The target is the bacterial endoribonuclease HigB.

Target sequence: MAFAKIKHRGLKEVFIKGRSSRIGYQYQANATRILDFLDVIHELEDCNGYRDFHSLKGNRKGQYAMSVSGNYRIVFTYRDGDVTIEDFADYH

Starting nanobody (VHH), numbered sequentially along the chain: QLQLVESGGGLVQAGGSLRLSCTASGSTDGMGWFRQGPGKEREFVAYISLRSGSLYYADSVKGRFTISRDNAKNTLYLQMNSLKSEDTAVYYCAAHLYSRGRTRVWGKGTRVTVSS

The two are predicted to dock like this:
Amino acid sequence: MAFAKIKHRGLKEVFIKGRSSRIGYQYQANATRILDFLDVIHELEDCNGYRDFHSLKGNRKGQYAMSVSGNYRIVFTYRDGDVTIEDFADYH
Amino acid sequence: QLQLVESGGGLVQAGGSLRLSCTASGSTDGMGWFRQGPGKEREFVAYISLRSGSLYYADSVKGRFTISRDNAKNTLYLQMNSLKSEDTAVYYCAAHLYSRGRTRVWGKGTRVTVSS
Repeated sequence: MAFAKIKHRGLKEVFIKGRSSRIGYQYQANATRILDFLDVIHELEDCNGYRDFHSLKGNRKGQYAMSVSGNYRIVFTYRDGDVTIEDFADYH
Repeated sequence: QLQLVESGGGLVQAGGSLRLSCTASGSTDGMGWFRQGPGKEREFVAYISLRSGSLYYADSVKGRFTISRDNAKNTLYLQMNSLKSEDTAVYYCAAHLYSRGRTRVWGKGTRVTVSS
């Protein structure tokens, strides 16, 4: 898969540089692994069973999440084989 | 043109072990295992990126399964320990190629049955 866009600056820095001051240190290894996984998957169903992958509801309908750790999630969309990284969010 | 040949499936008692193998006929950018149990959607099991060497495991198999690769033989392995009835599925090897769009090749699958 290819990223159409990485909208979160900290996640973009983690993906390109391997580190970011905008992402807590404890999350960067898992965030890197999730971004690398999303970069290499073929289709959305490949996410089934990985890091609590699920579709979101309400005001984030049409978006998906994977767990980084604790309450933190990477939020993304999928369209025509392209992934857009939407957010790095704390969900309580 | 790229072909994947799987082996190692079979019948095993709960708590037992199996080792699956998948040999690729050429170079790949990543390889992994997916499975489909009776009446279930296909799900991710484990993956190795050959670009970075990173390993990925599904939540349900972490700590019990180990993915590895012999680069000289173009062979992917899945060591499955502490098998559970929930692990009963057809296991599919997949390989990814990034050079020409979103190319994925599937193996034909190897059946793993875990009896109680």

Every structure and binding outcome described here is predicted by computation rather than measured.

With the starting nanobody as the baseline, Y98R/R104Y causes predicted affinity to fall sharply. In the baseline, binder Y98 rests against target V40 and hydrogen-bonds to its backbone, while binder R104 lies against target H42 and forms salt bridges with target E43 and D46. The mutant cannot be placed reliably on HigB. Tyrosine cannot supply the positive charge that suits this acidic patch, although either substitution could be responsible.

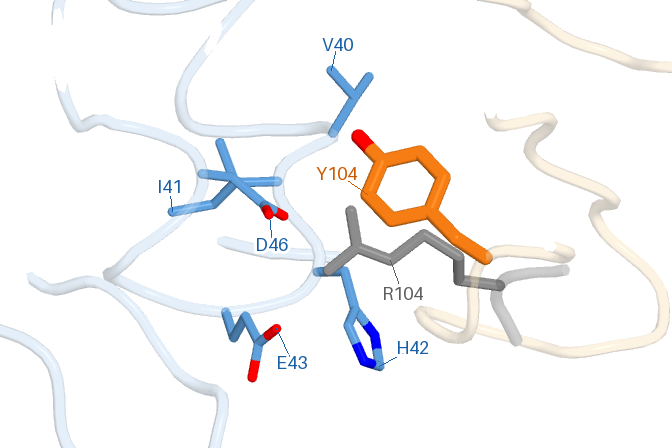
R104Y beside target H42, E43 and D46, with the old side chain in gray, the new one in orange and target residues in blue. These views use one predicted model apiece and draw its polar contacts as dashes; the discussion ignores those that don't recur across predictions.

H96F/R102N is strongly disfavored by the calculation. Binder H96 normally hydrogen-bonds to the backbone of target V40, and binder R102 touches target M1 and makes a backbone hydrogen bond with target H42. Phenylalanine has no polar ring atom to replace the histidine's bond, but without a dependable model of the mutant complex, this explanation remains tentative.

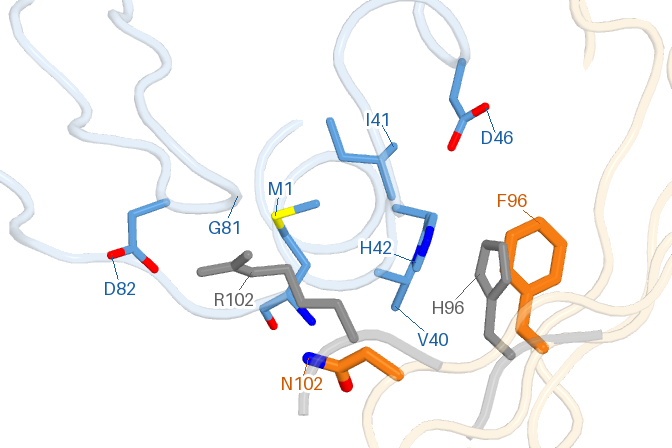
H96F and R102N with target M1, V40, I41 and H42.

For S54A/R104M, predicted binding is greatly reduced. Binder S54 has no consistent target contact to lose, whereas methionine at 104 keeps a long side chain but gives up the charge that pairs with target E43 and D46. No well-defined binding mode emerges, and the missing salt bridges are the likelier cause.

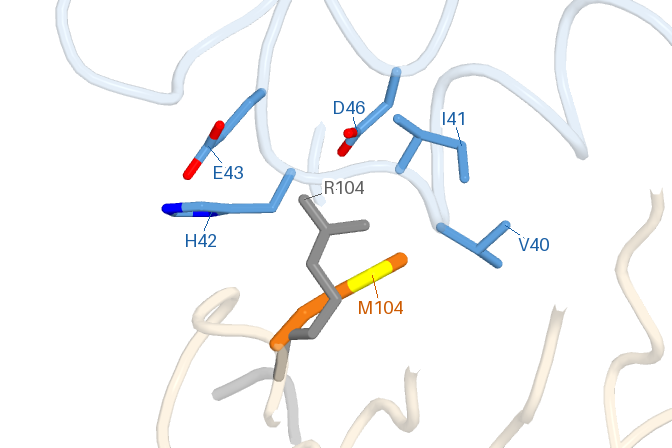
R104M near target H42, E43 and D46.

Y56K/R104Y is predicted to destabilize the complex severely. Binder Y56 sits against R33, D36 and F37 of a target helix and Y50 of a target loop. A flexible, charged lysine is probably a poor substitute for a ring on this partly aromatic surface. The charge at 104 is removed as well, and the mutant's placement is too uncertain to separate the effects.

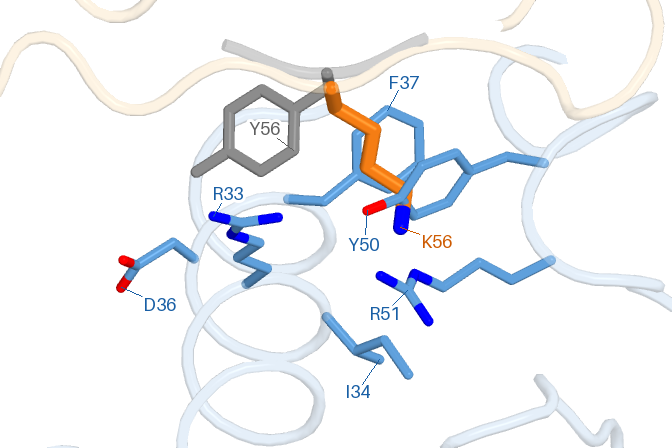
Y56K, overlaid on the baseline pose, with target R33, D36, F37 and Y50.

The Y56T/R102T mutant shows a large drop in predicted affinity. Threonine is much shorter than either original residue, so it would be expected to cover less of target F37 and Y50 from position 56 and to reach less far toward target M1 from position 102. The calculation yields no trustworthy arrangement in which to check this.

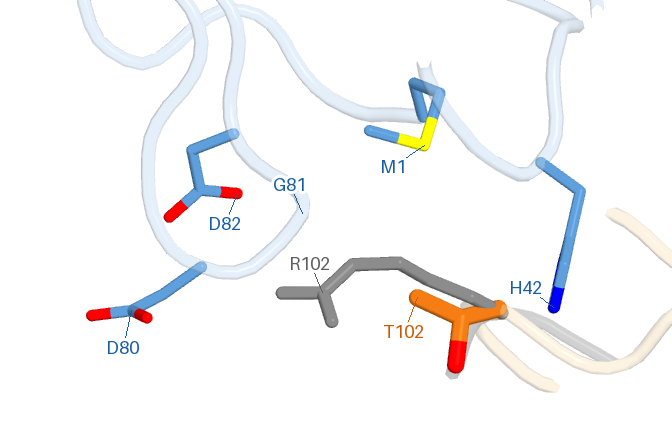
R102T, superimposed on the baseline pose, near target M1 and H42.

Y98L/R102Y is predicted to be highly damaging. Both substitutions lie in the binder's CDR3 loop, which faces target V40 and H42. Leucine is hydrophobic enough to sit beside a valine but lacks the hydrogen-bonding hydroxyl of Y98, and tyrosine at 102 replaces a flexible cation with a rigid ring. The new contacts cannot be assigned with confidence.

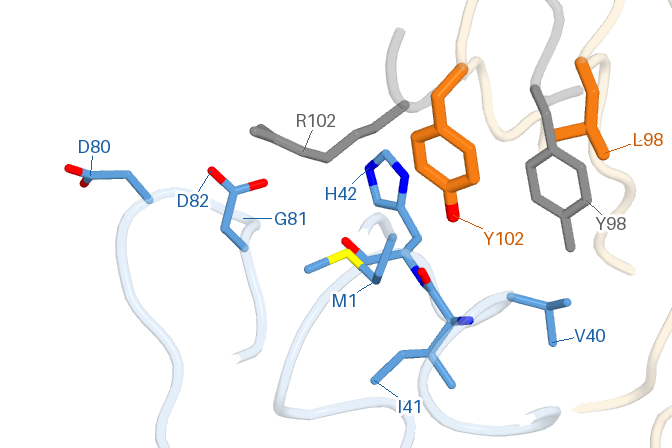
Y98L and R102Y, laid onto the baseline pose, with target M1, V40 and H42.

With H96L/R104K, predicted affinity falls steeply. Binder L96 makes nonpolar contact with target V40 in place of the histidine's hydrogen bond to the backbone. Binder K104 keeps the salt bridge to target D46 but loses those arginine contacts that involve target E43 and H42. Both positions thus give up polar interactions, and both may contribute.

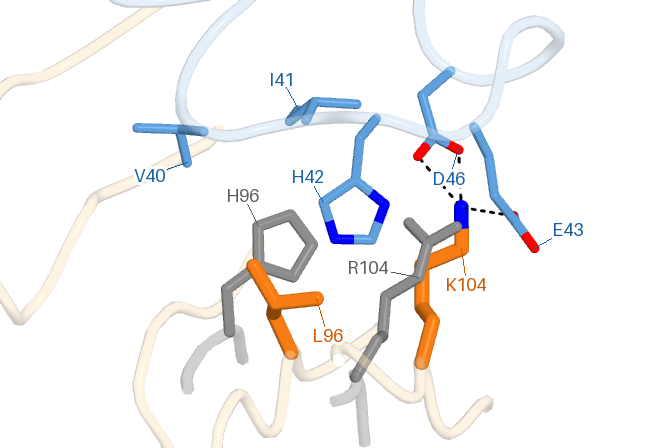
H96L and R104K with target V40, H42, E43 and D46.

The calculation strongly disfavors R51T/Y56R. Binder R51 only grazes target D39, so the more substantial loss is probably the ring of binder Y56. Arginine there would also bring a positive charge close to target R33, though the mutant has no reliable bound orientation to confirm a repulsion.

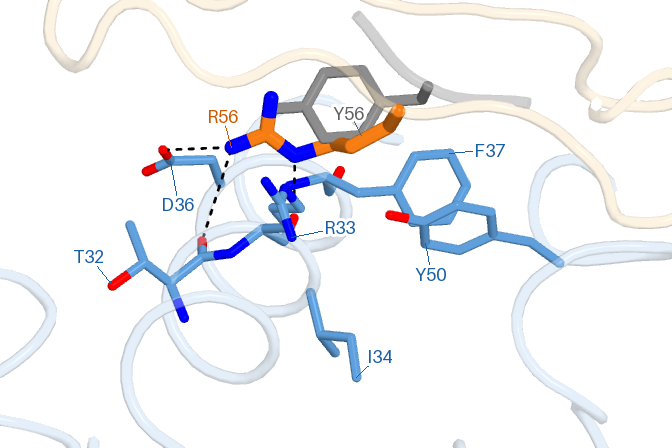
Y56R among target R33, D36, F37 and Y50.

Predicted binding is much reduced for T28A/R104L. Binder T28 makes no persistent contact with HigB, while leucine at 104 cannot form the arginine's salt bridges to target E43 and D46. The complex is again poorly defined. As with S54A/R104M, the pattern suggests that a hydrophobic side chain cannot stand in for the charge.

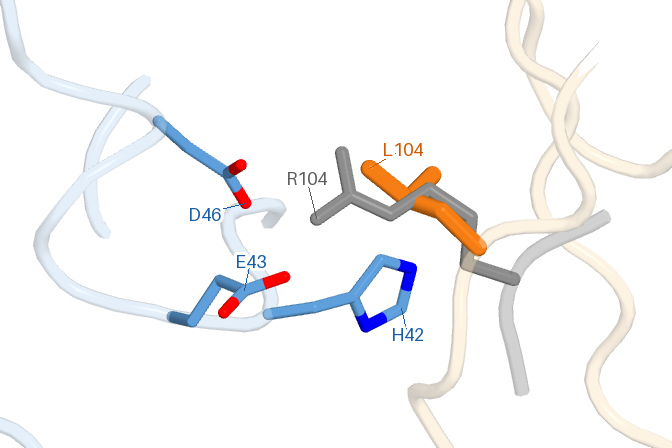
R104L facing target H42, E43 and D46.

S49V/R104K raises predicted affinity and becomes the baseline. Binder S49 has no stable target contact, but V49 meets target V40, a good match of two nonpolar side chains. Binder K104 no longer touches target H42, yet here it pairs with both target E43 and D46. Elsewhere, binder Y47 gains contact with target I41, binder R102 settles against target H42, and binder E41 is no longer close to the like-charged target E45. Binder R42 loses its salt bridge to target E43, and binder H96 its hydrogen bond to target V40. The contrast with H96L/R104K suggests that V49 helps, L96 harms, or both.

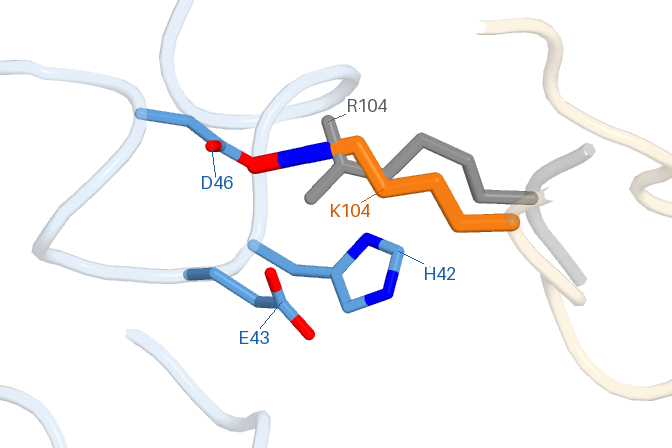
R104K alongside target H42, E43 and D46.

On this baseline, Y47R/Y56W is predicted to be severely destabilizing. Binder Y47 covers target V40 and I41, an aliphatic patch that is unlikely to welcome arginine. Tryptophan keeps position 56 aromatic but may be too bulky for the space by target R33, F37 and Y50. The mutant lacks a credible docked structure, so neither explanation can be singled out.

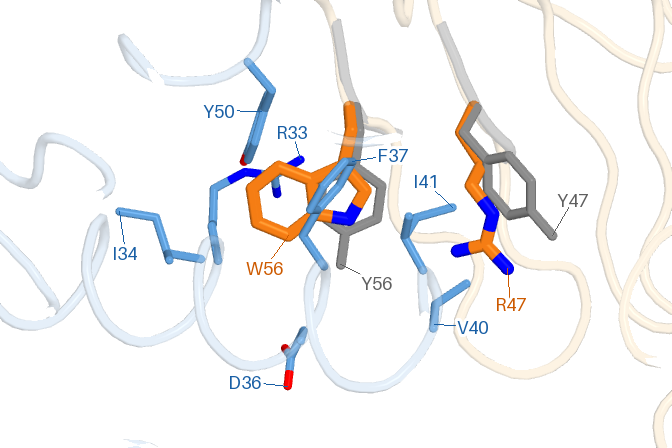
Y47R and Y56W, overlaid on the baseline pose, with target R33, F37, V40, I41 and Y50.

H96Y/K104G greatly reduces predicted binding. Binder H96 now only brushes target V40 and I41, whereas binder K104 holds the salt bridges to target E43 and D46. Glycine removes that side chain entirely, and tyrosine adds bulk at 96. Either could account for the mutant's failure to adopt a clear position on the target.

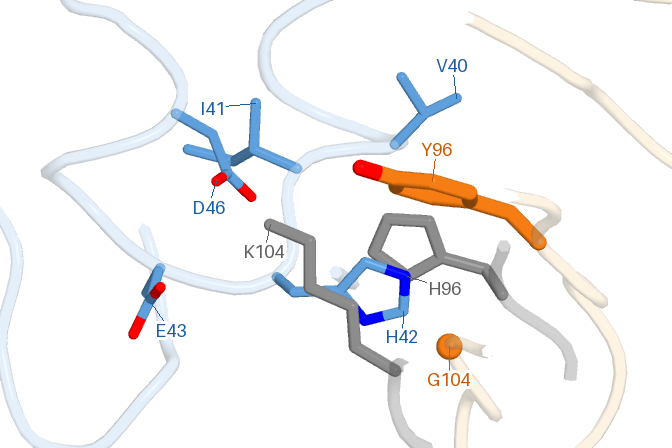
H96Y and K104G with target V40, I41, E43 and D46.

L55E/Y56Q is disfavored by the calculation. The backbone hydrogen bond from binder L55 to target R33 gives way to a marginal contact from E55. Binder Q56 still lies against target F37 and Y50 but no longer against R33. Target D36 picks up contact with binder V49, a salt bridge with binder R51 and a hydrogen bond with binder S52, yet these apparently do not make up for the lost ring and the looser hold on target R33.

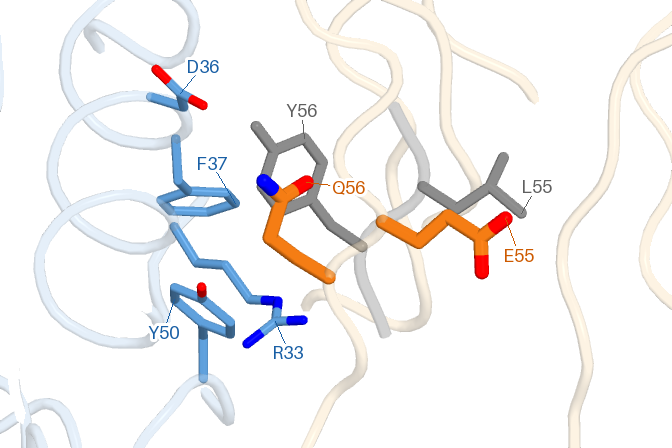
L55E and Y56Q beside target R33, D36, F37 and Y50.

Predicted affinity falls with Y47L/R102Y. Binder L47 touches target F37 instead of the V40 and I41 covered by tyrosine. Binder Y102 retains the arginine's contact with target H42 but not the one with target A2. Binder R42 regains its salt bridge to target E43, so the losses at the substituted positions presumably outweigh that gain.

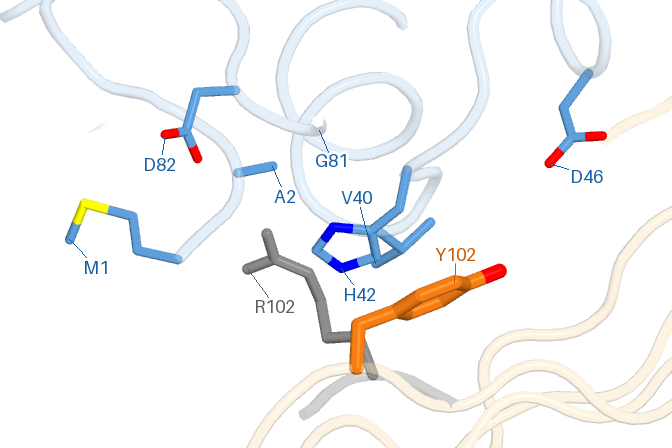
R102Y near target M1, A2 and H42.

S54Q/Y56F is predicted to be advantageous, and both substitutions join the baseline. Where serine has no lasting contact, the longer binder Q54 reaches target D36, lying against it and forming a hydrogen bond. Binder F56 keeps a ring on target F37 and Y50 and touches target D36 instead of R33. The tyrosine hydroxyl therefore appears dispensable, and an amide donor suits the aspartate, although the gain cannot be assigned to either substitution alone.

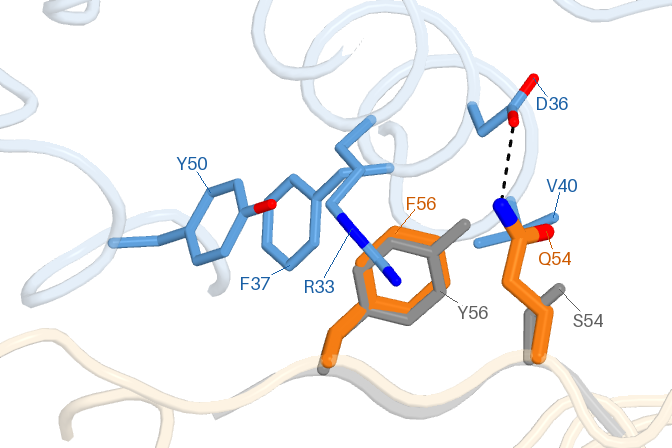
S54Q and Y56F with target R33, D36, F37 and Y50.

For Q54Y/F56Q, predicted affinity drops sharply. Binder Y54 lies against target T32 and R33 and gives up the hydrogen bond to D36, while binder Q56 keeps only target Y50 of the ring's former partners. Hydrogen bonds are also lost between binder E41 and target N48, binder L55 and target R33, and binder D59 and the backbone of target R51. New contacts from binder V49 and S52 to target D36, and from binder H96 to target V40, seem insufficient to offset this wider loosening.

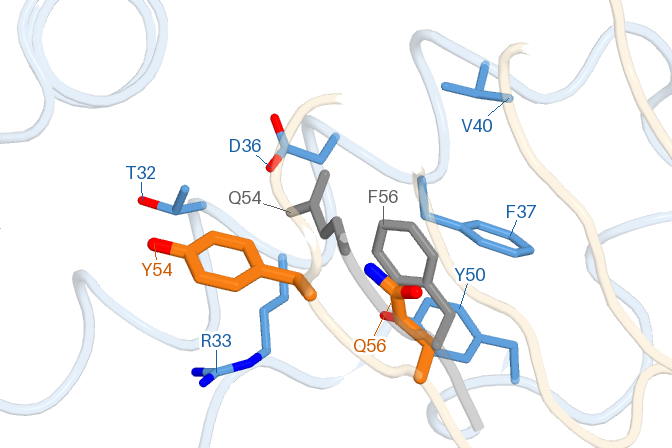
Q54Y and F56Q with target T32, R33, D36, F37 and Y50.

H96D/K104R is predicted to stabilize the complex and is carried forward. The restored binder R104 lies against target H42 and keeps the salt bridge to target D46, though not the one to target E43. That glutamate pairs instead with binder R42, which also gains packing and a backbone hydrogen bond at target E45. Binder Y47 loses contact with target I41. Binder D96 only skims target V40 and H42, so its direct contacts explain little, and the benefit may come from the rearrangement around the acidic patch.

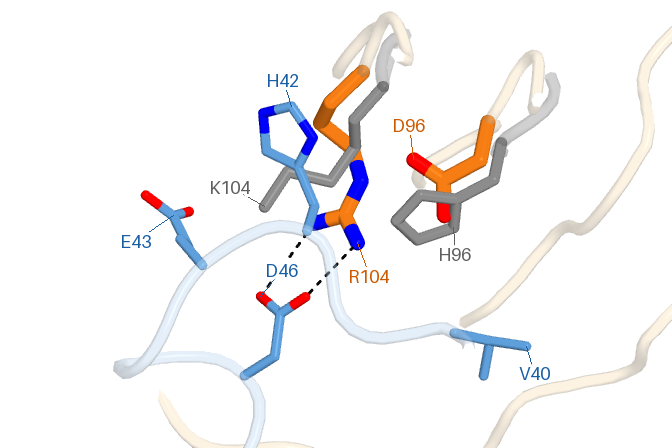
H96D and K104R with target V40, H42, E43 and D46.

The calculation rates L55Q/D96Y as highly damaging. Binder Q55 preserves the backbone hydrogen bond to target R33, and binder Y96 presses against target H42, which the aspartate scarcely reaches. Target E43 switches from binder R42 to binder R104, and R42 also loses its packing and backbone hydrogen bond at target E45. A large side chain at 96 may disturb this network, consistent with the earlier mutants carrying phenylalanine, leucine or tyrosine there, but none isolates the effect.

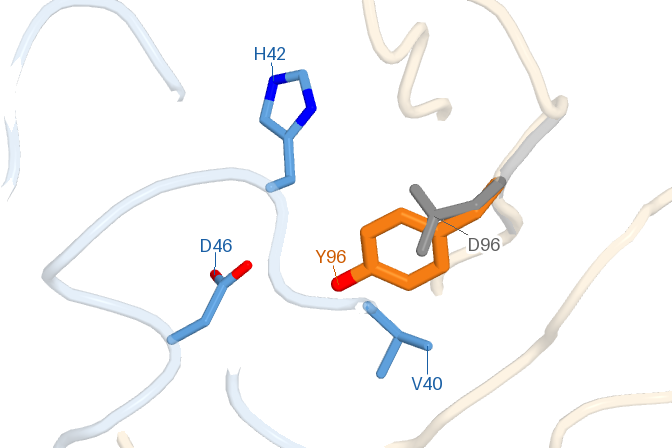
D96Y next to target V40, H42 and D46.

Y98W/R102H leaves predicted binding essentially unchanged, and the baseline is retained. Binder W98 rests on target V40 as the tyrosine does. In this baseline, binder R102 touches target V40 and hydrogen-bonds to the backbone of target D39, V40 and I41, whereas H102 lies against target H42 and makes a backbone hydrogen bond with it. One set of contacts may compensate for the other, and a permanent positive charge at 102 appears unnecessary in this combination.

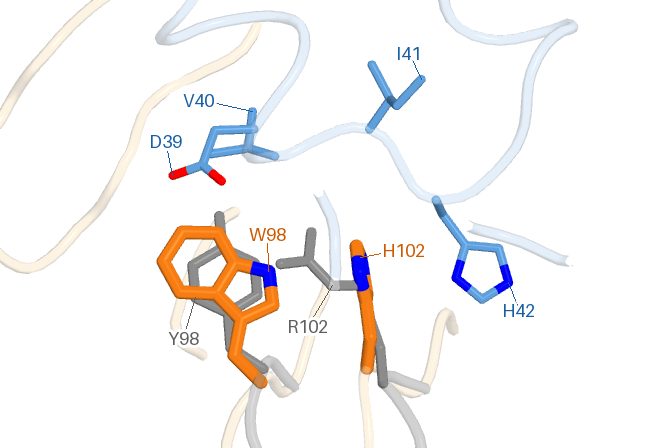
Y98W and R102H with target D39, V40, I41 and H42.

The best design overall differs from the start by S49V/S54Q/Y56F/H96D, with arginine back at 104. Its predicted binding is greatly improved over that of the starting nanobody, and its interface is modelled with confidence.

Final sequence: QLQLVESGGGLVQAGGSLRLSCTASGSTDGMGWFRQGPGKEREFVAYIVLRSGQLFYADSVKGRFTISRDNAKNTLYLQMNSLKSEDTAVYYCAADLYSRGRTRVWGKGTRVTVSS

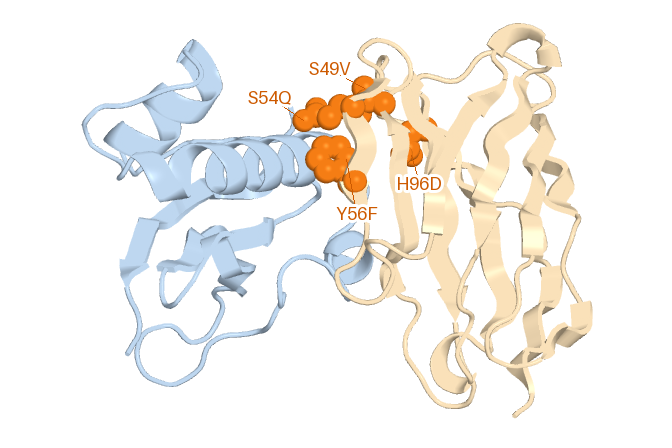
The final complex, with HigB in pale blue, the nanobody in pale orange and the side chains that differ from the start as orange spheres.

The predictions favor a binder that covers the nonpolar surface of target F37, V40 and Y50 and presents positive charge to target E43, E45 and D46. Binder F44 and F56 supply rings for target F37 and Y50, while binder Y47 and a tyrosine or tryptophan at 98 cover target V40. Binder R42 and a basic residue at 104 serve the acidic patch, with both arginine and lysine at 104 appearing in favored mutants. The target loop from N48 to D52 is held largely through hydrogen bonds involving the backbone, made by binder R42, F44 and D59, none of which is varied here. Favored combinations also include valine at binder position 49, a glutamine at 54 that reaches target D36, and aspartate at 96, with arginine at 102 or histidine tolerated there alongside W98.

The calculations disfavor mutants that remove the charge at binder position 104, replace the ring at 56 with a charged or polar nonaromatic side chain, put a large hydrophobic or aromatic residue in place of histidine or aspartate at 96, or exchange Y47 for arginine or leucine. Because every mutant carries paired substitutions, these preferences are inferences from recurring patterns rather than the effects of single residues.